# Designing a minibinder against Nosema bombycis tRNA-intron lyase

The surface this binder covers on the tRNA-intron lyase of Nosema bombycis includes a helix with exposed hydrophobic side chains, the edge of a β-sheet and neighboring loops. The 93-residue minibinder meets it with helices and an extended tail. Every structure and effect described here comes from computation, not measurement.

Target sequence: MVSLKSYAESLGFFVSDGFKYGVDLLLYTDHPSKVHSKYALLLDRNQSFFEIVAIQRVCCSVNKRLIFVKENEGKYEFYWIRRSINLNKKWDE

Starting binder sequence: NKKKRNYLYPYLELVKRFINEVLGDVKDPEAKEIKKELIEQAKKLKKAIKDPDASEDEIKKIIRKMDRLKLRVAKLLGIPDLDPLEFEPVNLN

Each candidate mutates the parent sequence, meaning the best binder so far, and is compared with it. Residues belong to the binder unless identified as the target's.

## L82G and D83Q

In the loop before the binder's strand, L82 rests on target F49 and F50, and D83 forms a salt bridge with target R83. What do L82G and D83Q do together?

Result: Predicted binding is weaker, and no reliable pose emerges. Losing either the hydrophobic side chain or the charge could be responsible.

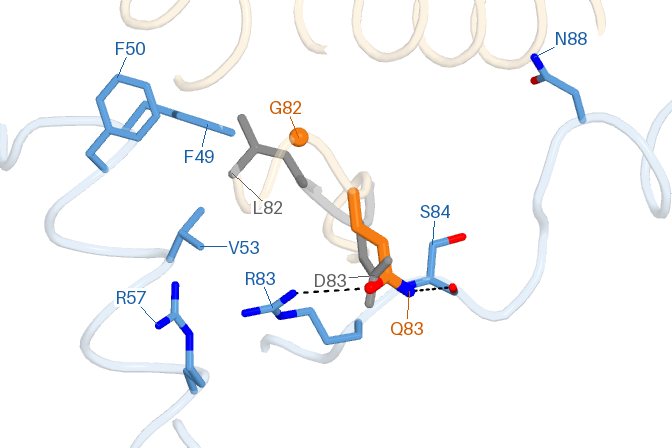
L82G and D83Q near target F49, F50 and R83, with old side chains gray, new ones orange and target residues blue. Dashes in these pictures mark polar contacts in a single prediction; the discussion ignores those that don't recur across predictions.

## Y7L and R68D

Y7 in helix 1 grazes target Y79, while R68 in helix 3 lies against target W91. How do Y7L and R68D fare?

Result: Predicted affinity falls sharply, leaving the binder's placement uncertain. Short, acidic aspartate may be a poor substitute for arginine beside an aromatic ring, but Y7L could also contribute.

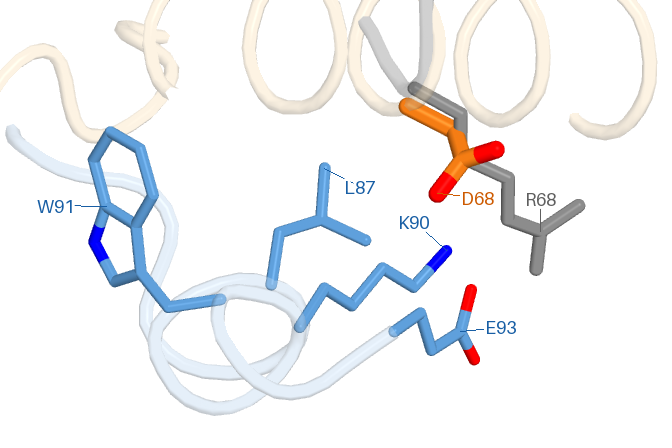
R68D near target L87, K90, W91 and E93.

## F18V and E21R

In helix 1, F18 contacts target F49. E21 touches target S48 and F49 and hydrogen-bonds to the latter's backbone. What follows from F18V with E21R?

Result: The pair is computed to be highly unfavorable, with no dependable pose. Valine has less reach, and arginine cannot accept the hydrogen bond as glutamate does, so either may matter.

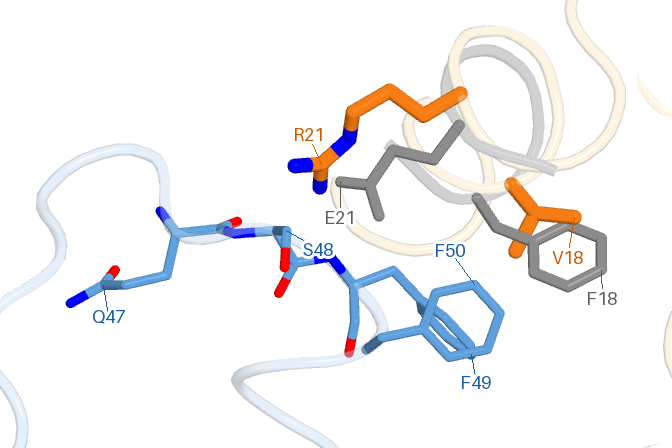
F18V and E21R, overlaid on the parent's pose, near target S48, F49 and F50.

## R72L

R72 in helix 3 has no consistent contact with the target. Does R72L matter?

Result: Predicted affinity falls. Leucine makes no lasting contact either, but R68 and L71 lose target W91 and L87, and E13 loses its salt bridge to target K70. The effect appears indirect, perhaps through the seating of helix 3.

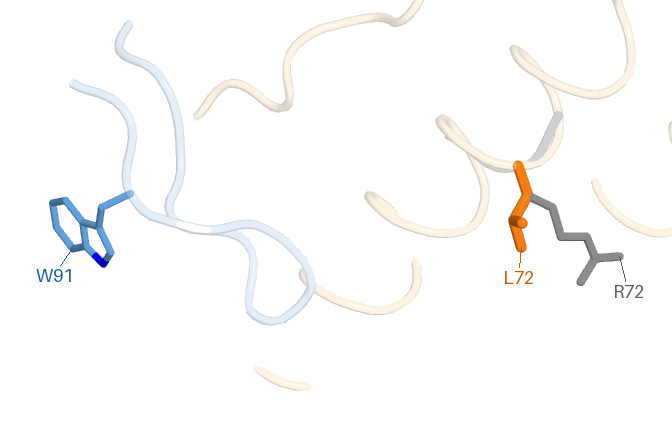
R72L near target W91.

## L82V

Loop residue L82 sits against target F49 and F50. What happens with the smaller, branched side chain of L82V?

Result: The modelled interface improves greatly. Valine keeps both aromatic contacts, while neighboring D83 gains packing on target V53 and a salt bridge to target R57, whose hydrogen bond to the D81 backbone disappears. A compact hydrophobic residue probably lets the loop settle more favorably. L82V joins the parent sequence.

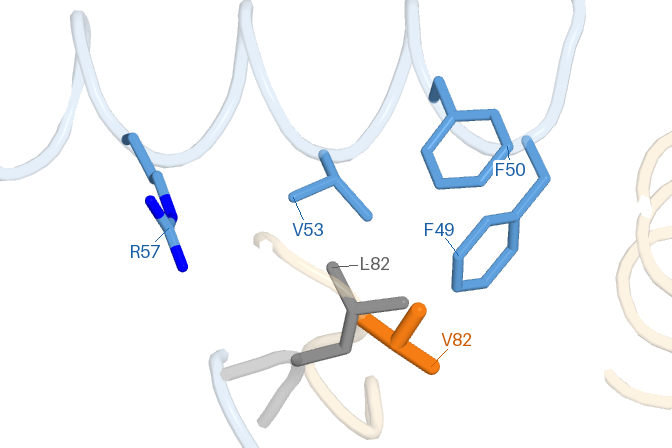
L82V near target F49, F50, V53 and R57.

## E21Q

E21 in helix 1 touches target S48 and F49 and accepts a hydrogen bond from the latter's backbone. What is the effect of removing its charge with E21Q?

Result: The mutation is predicted to impair binding. Glutamine keeps the hydrogen bond but no longer packs against target F49. A carboxylate may better suit the start of this target helix, where backbone NH groups are exposed.

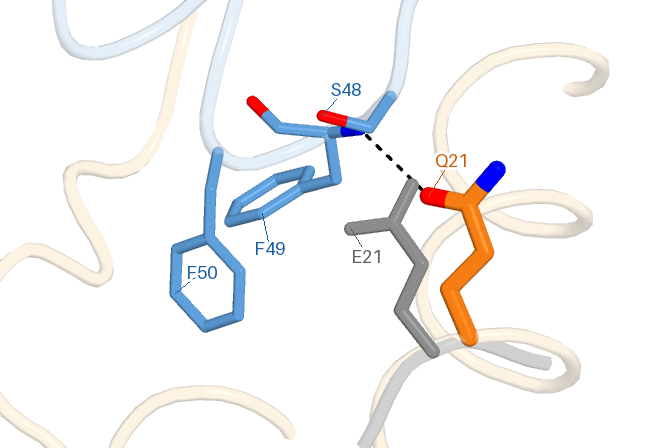
E21Q near target S48, F49 and F50.

## P10V and L14I

On helix 1, P10 touches target Y79, and L14 touches target F49 and I52. How does the binder respond to P10V with L14I?

Result: Predicted binding is stronger. V10 keeps target Y79, I14 keeps target F49, and both reach target F68, while L85 takes up contact with target F49 and I52. Fuller hydrophobic packing is the likely reason, though neither mutation can be credited alone. Both are carried forward.

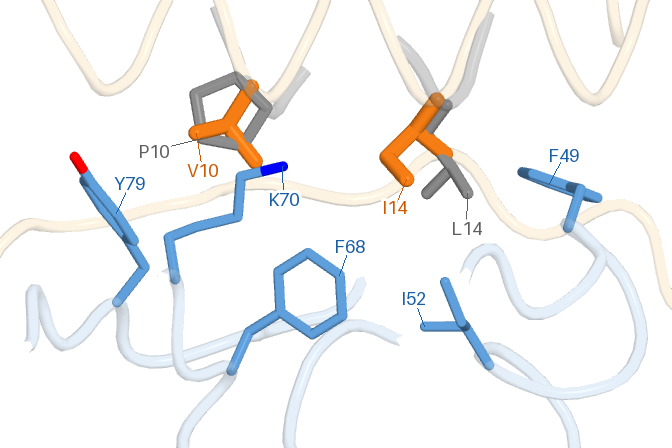
P10V and L14I near target F49, I52, F68 and Y79.

## D83V

Loop residue D83 now touches target V53 and forms salt bridges with target R57 and R83. What does D83V bring?

Result: Predicted affinity drops steeply. Valine holds no stable contact with the target. This single mutation suggests that the site between the arginines needs a negative charge, which glutamine also lacked earlier.

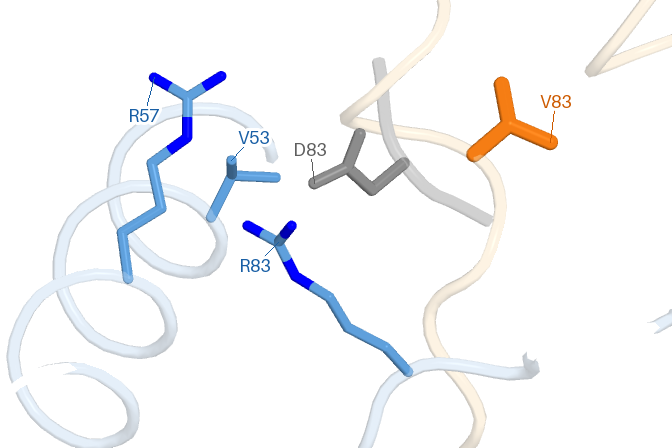
D83V near target V53, R57 and R83.

## L85F

L85, in the binder's strand, nestles among target F49, I52, V53 and I81. How does the larger ring of L85F fare?

Result: The modelled interface deteriorates. Phenylalanine keeps those partners and adds target Q56 and R83, but D83 loses target V53 and its salt bridge to target R57. The extra bulk may displace the loop.

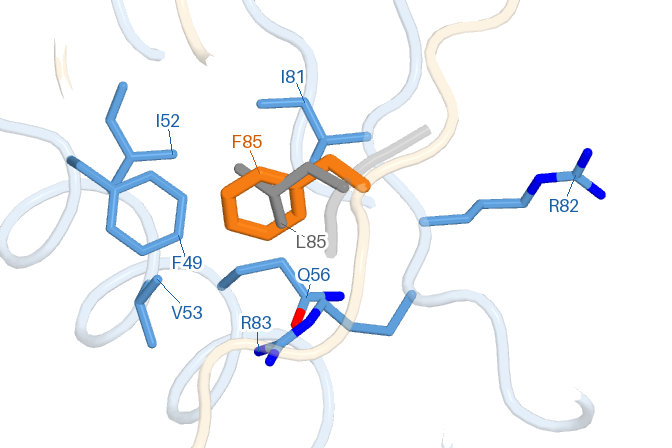
L85F near target F49, I52, V53, Q56, I81 and R83.

## D67G and L71Y

D67 and L71 in helix 3 both lean on target L87. What comes of D67G with L71Y?

Result: Predicted binding is much weaker. Both positions lose target L87, tyrosine meets target W91 instead, and D83 loses its salt bridge to target R57. Glycine may loosen the helix, or tyrosine may push it aside.

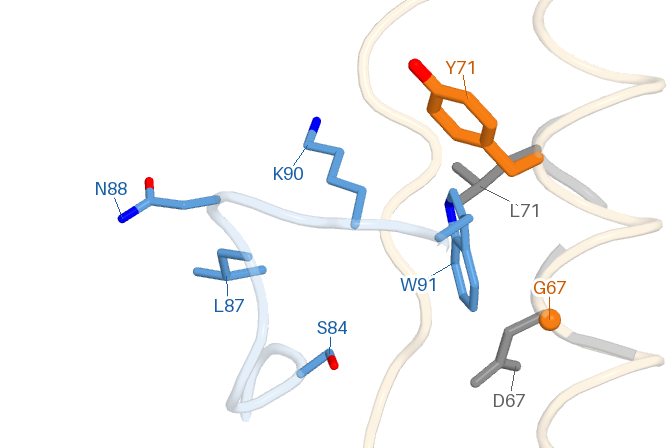
D67G and L71Y near target L87 and W91.

## R17L and D67V

R17 in helix 1 forms a salt bridge with target D44 and hydrogen-bonds to target N46 and the Q47 backbone. D67 in helix 3 touches target L87. What do R17L and D67V do?

Result: They are predicted to impair binding severely, and no trustworthy pose is found. Leucine cannot reproduce arginine's polar network, a plausible cause, although D67V is not tested separately.

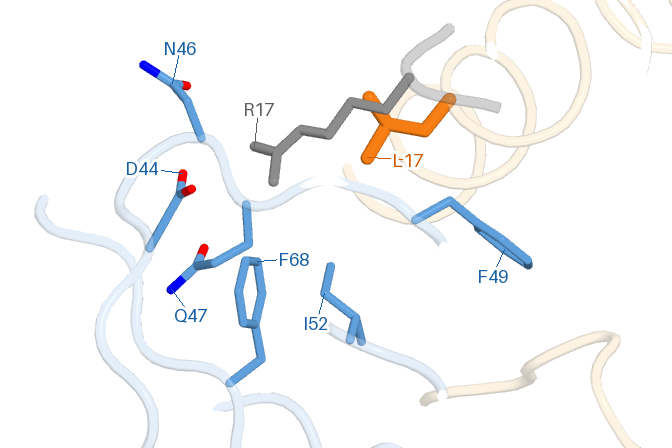
R17L near target D44, N46 and Q47.

## D81G

Loop residue D81 lies against target R57 and forms a salt bridge with it. What changes with D81G?

Result: Predicted affinity is essentially unchanged, and the parent sequence stays. Glycine only brushes the target. This salt bridge seems dispensable, perhaps because D83 also pairs with target R57.

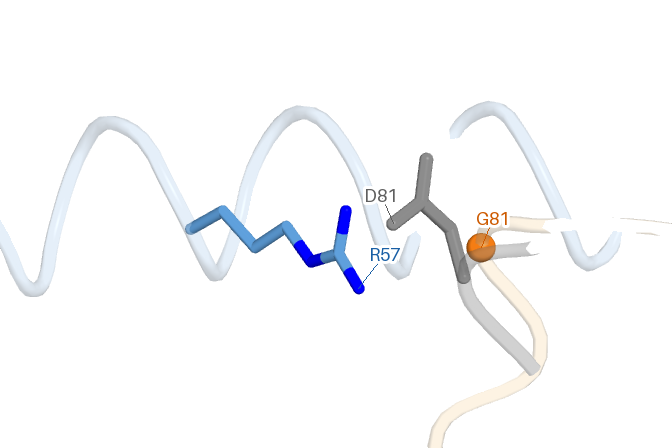
D81G near target R57.

## P84M and P89E

P84, just before the strand, makes a backbone hydrogen bond with target S84. P89, within the strand, touches target Y79. What is the effect of P84M with P89E?

Result: Predicted binding holds about level, so neither is kept. Both interactions survive, and methionine reaches target L87, but L85 loses target F49, I52 and V53. Gains and losses may cancel.

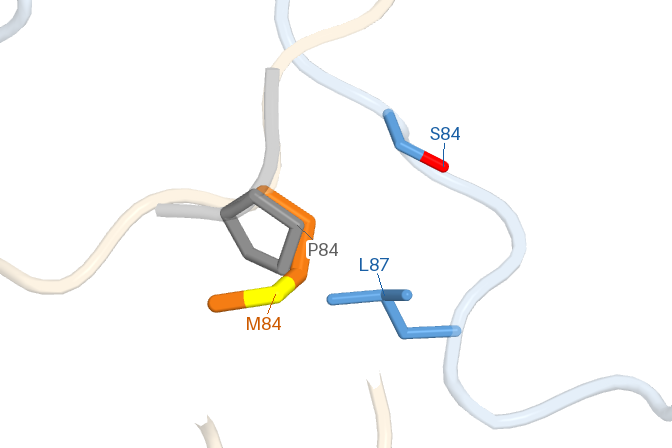
P84M near target S84 and L87.

## F18G and L85V

F18 in helix 1 and L85 in the strand both contact target F49, and L85 also meets target I52, V53 and I81. How do F18G and L85V fare?

Result: The modelled interface deteriorates markedly. Glycine scarcely reaches target F49, and valine loses target F49 and I52. Shrinking both side chains probably leaves this hydrophobic patch poorly covered.

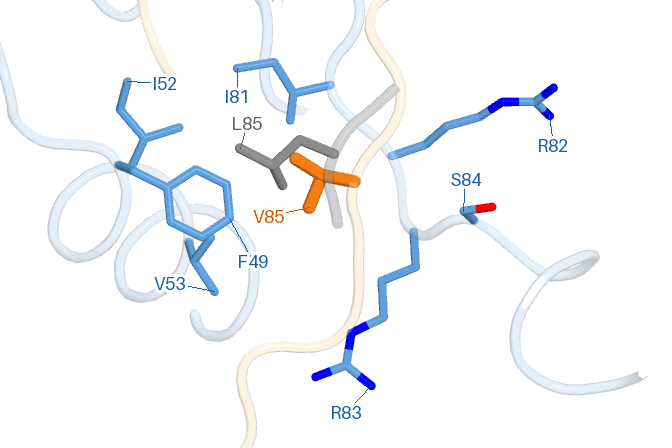
L85V near target F49, I52, V53 and I81.

## R64V and P89V

R64 in helix 3 has no regular target partner, while strand residue P89 rests on target Y79. What follows from R64V with P89V?

Result: Predicted affinity falls a long way. V89 still touches target Y79, but the pose shifts, breaking the R17 hydrogen bond to target N46 and the I79 contact with target F50. The local contacts do not explain the shift.

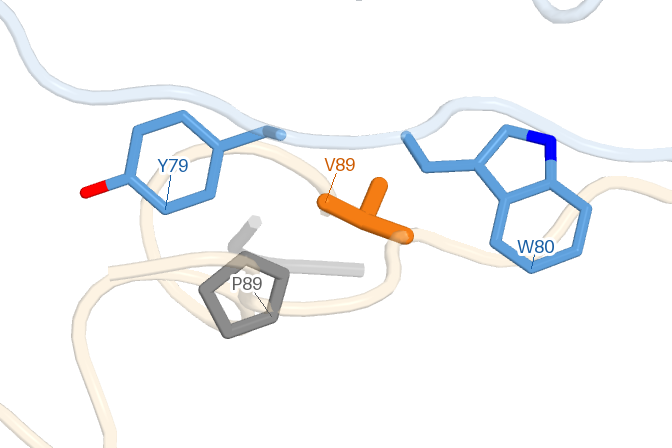
P89V near target Y79 and W80, with the parent overlaid on the new pose.

## L92F

Near the tail's end, L92 contacts target F13, Y39 and F78. What does L92F do?

Result: The mutation is computed to be roughly neutral and is not adopted. Phenylalanine adds target L11 and I67, while V90 trades target I67 for target W80. The site apparently accommodates either hydrophobic side chain.

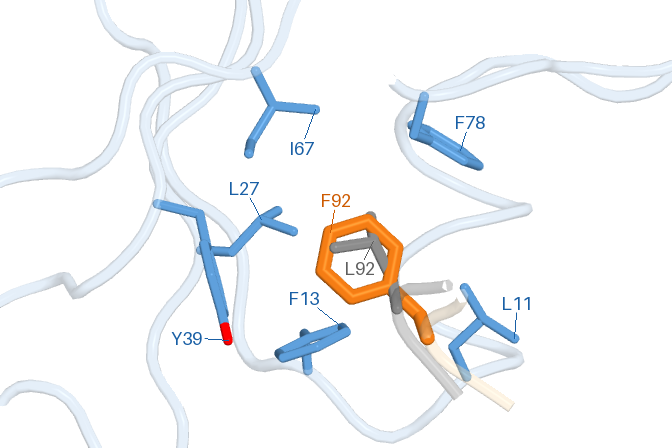
L92F near target L11, F13, Y39, I67 and F78.

## I63V

I63 in helix 3 makes no sustained target contact. How does I63V compare?

Result: Predicted affinity stays about the same, and the parent sequence is retained. Valine also stays clear of the target, as expected for a conservative change outside the interface.

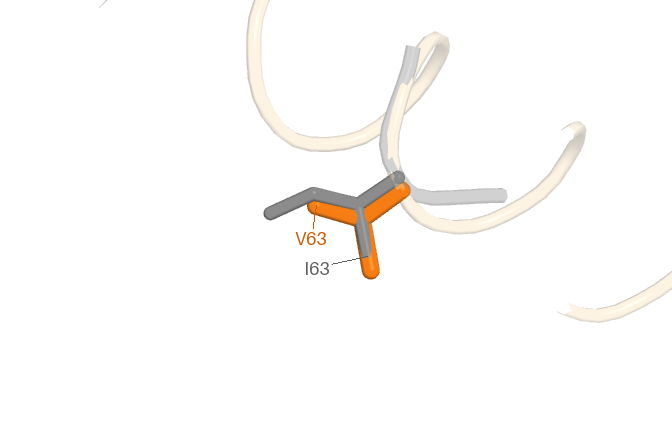
I63V, with no target residue near enough to draw.

## D81N and L85E

Loop residue D81 pairs with target R57, and strand residue L85 sits among target F49, I52, V53 and I81. What happens with D81N and L85E?

Result: Predicted binding weakens greatly. Asparagine hardly touches target R57, and glutamate abandons the hydrophobic patch for a salt bridge with target R83. D83 also loses its salt bridge to target R57. Since D81G is tolerated, L85E is the likelier cause.

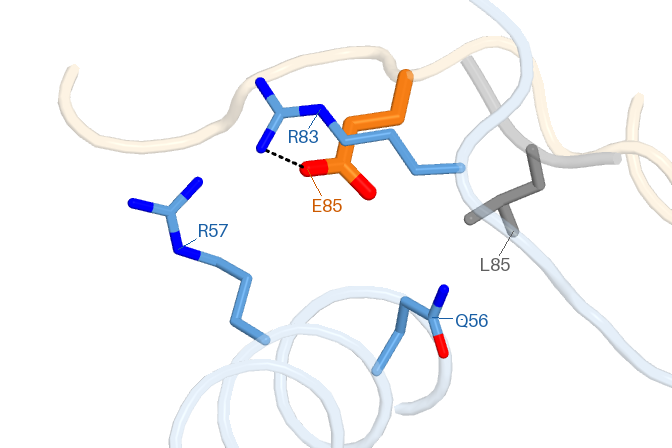
L85E near target Q56, R57 and R83, with the parent overlaid on the new pose.

## The best design

The best design carries P10V, L14I and L82V. Its interface is modelled with confidence, and its predicted binding is far stronger than the starting binder's.

Final binder sequence: NKKKRNYLYVYLEIVKRFINEVLGDVKDPEAKEIKKELIEQAKKLKKAIKDPDASEDEIKKIIRKMDRLKLRVAKLLGIPDVDPLEFEPVNLN

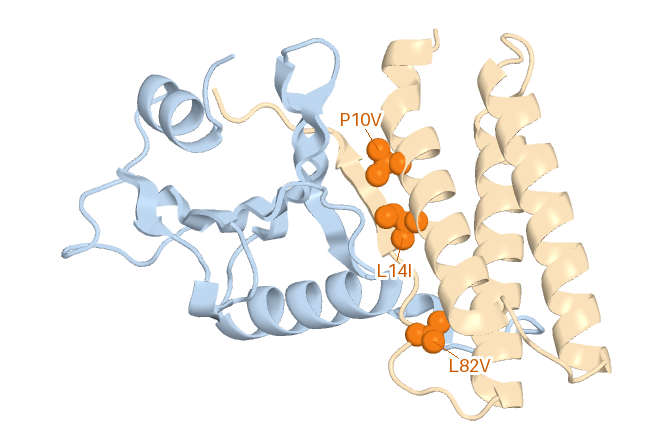
The final complex, with the target pale blue, the binder pale orange and the mutated side chains as orange spheres.

## What this target wants

The predictions favor close hydrophobic packing around target F49, F50 and F68: valine at binder position 82, valine and isoleucine together at 10 and 14, and leucine at 85. Candidates that shrink F18 fare badly, though always alongside another mutation.

Among polar residues, they favor aspartate at 83, between target R57 and R83, and glutamate at 21, at the start of the target helix. They also support keeping R17 beside target D44, with less direct evidence.

The tail pairs its backbone with the target's sheet edge through E86, E88 and V90, and position 92 accepts leucine or phenylalanine. Positions 63 and 81 tolerate the smaller residues tried singly.

The predictions argue against neutralizing D83 or E21, putting bulk or charge at 85, and disturbing helix 3 around D67, L71 and R72. Extra contacts at one position are no advantage when they cost a neighbor its own.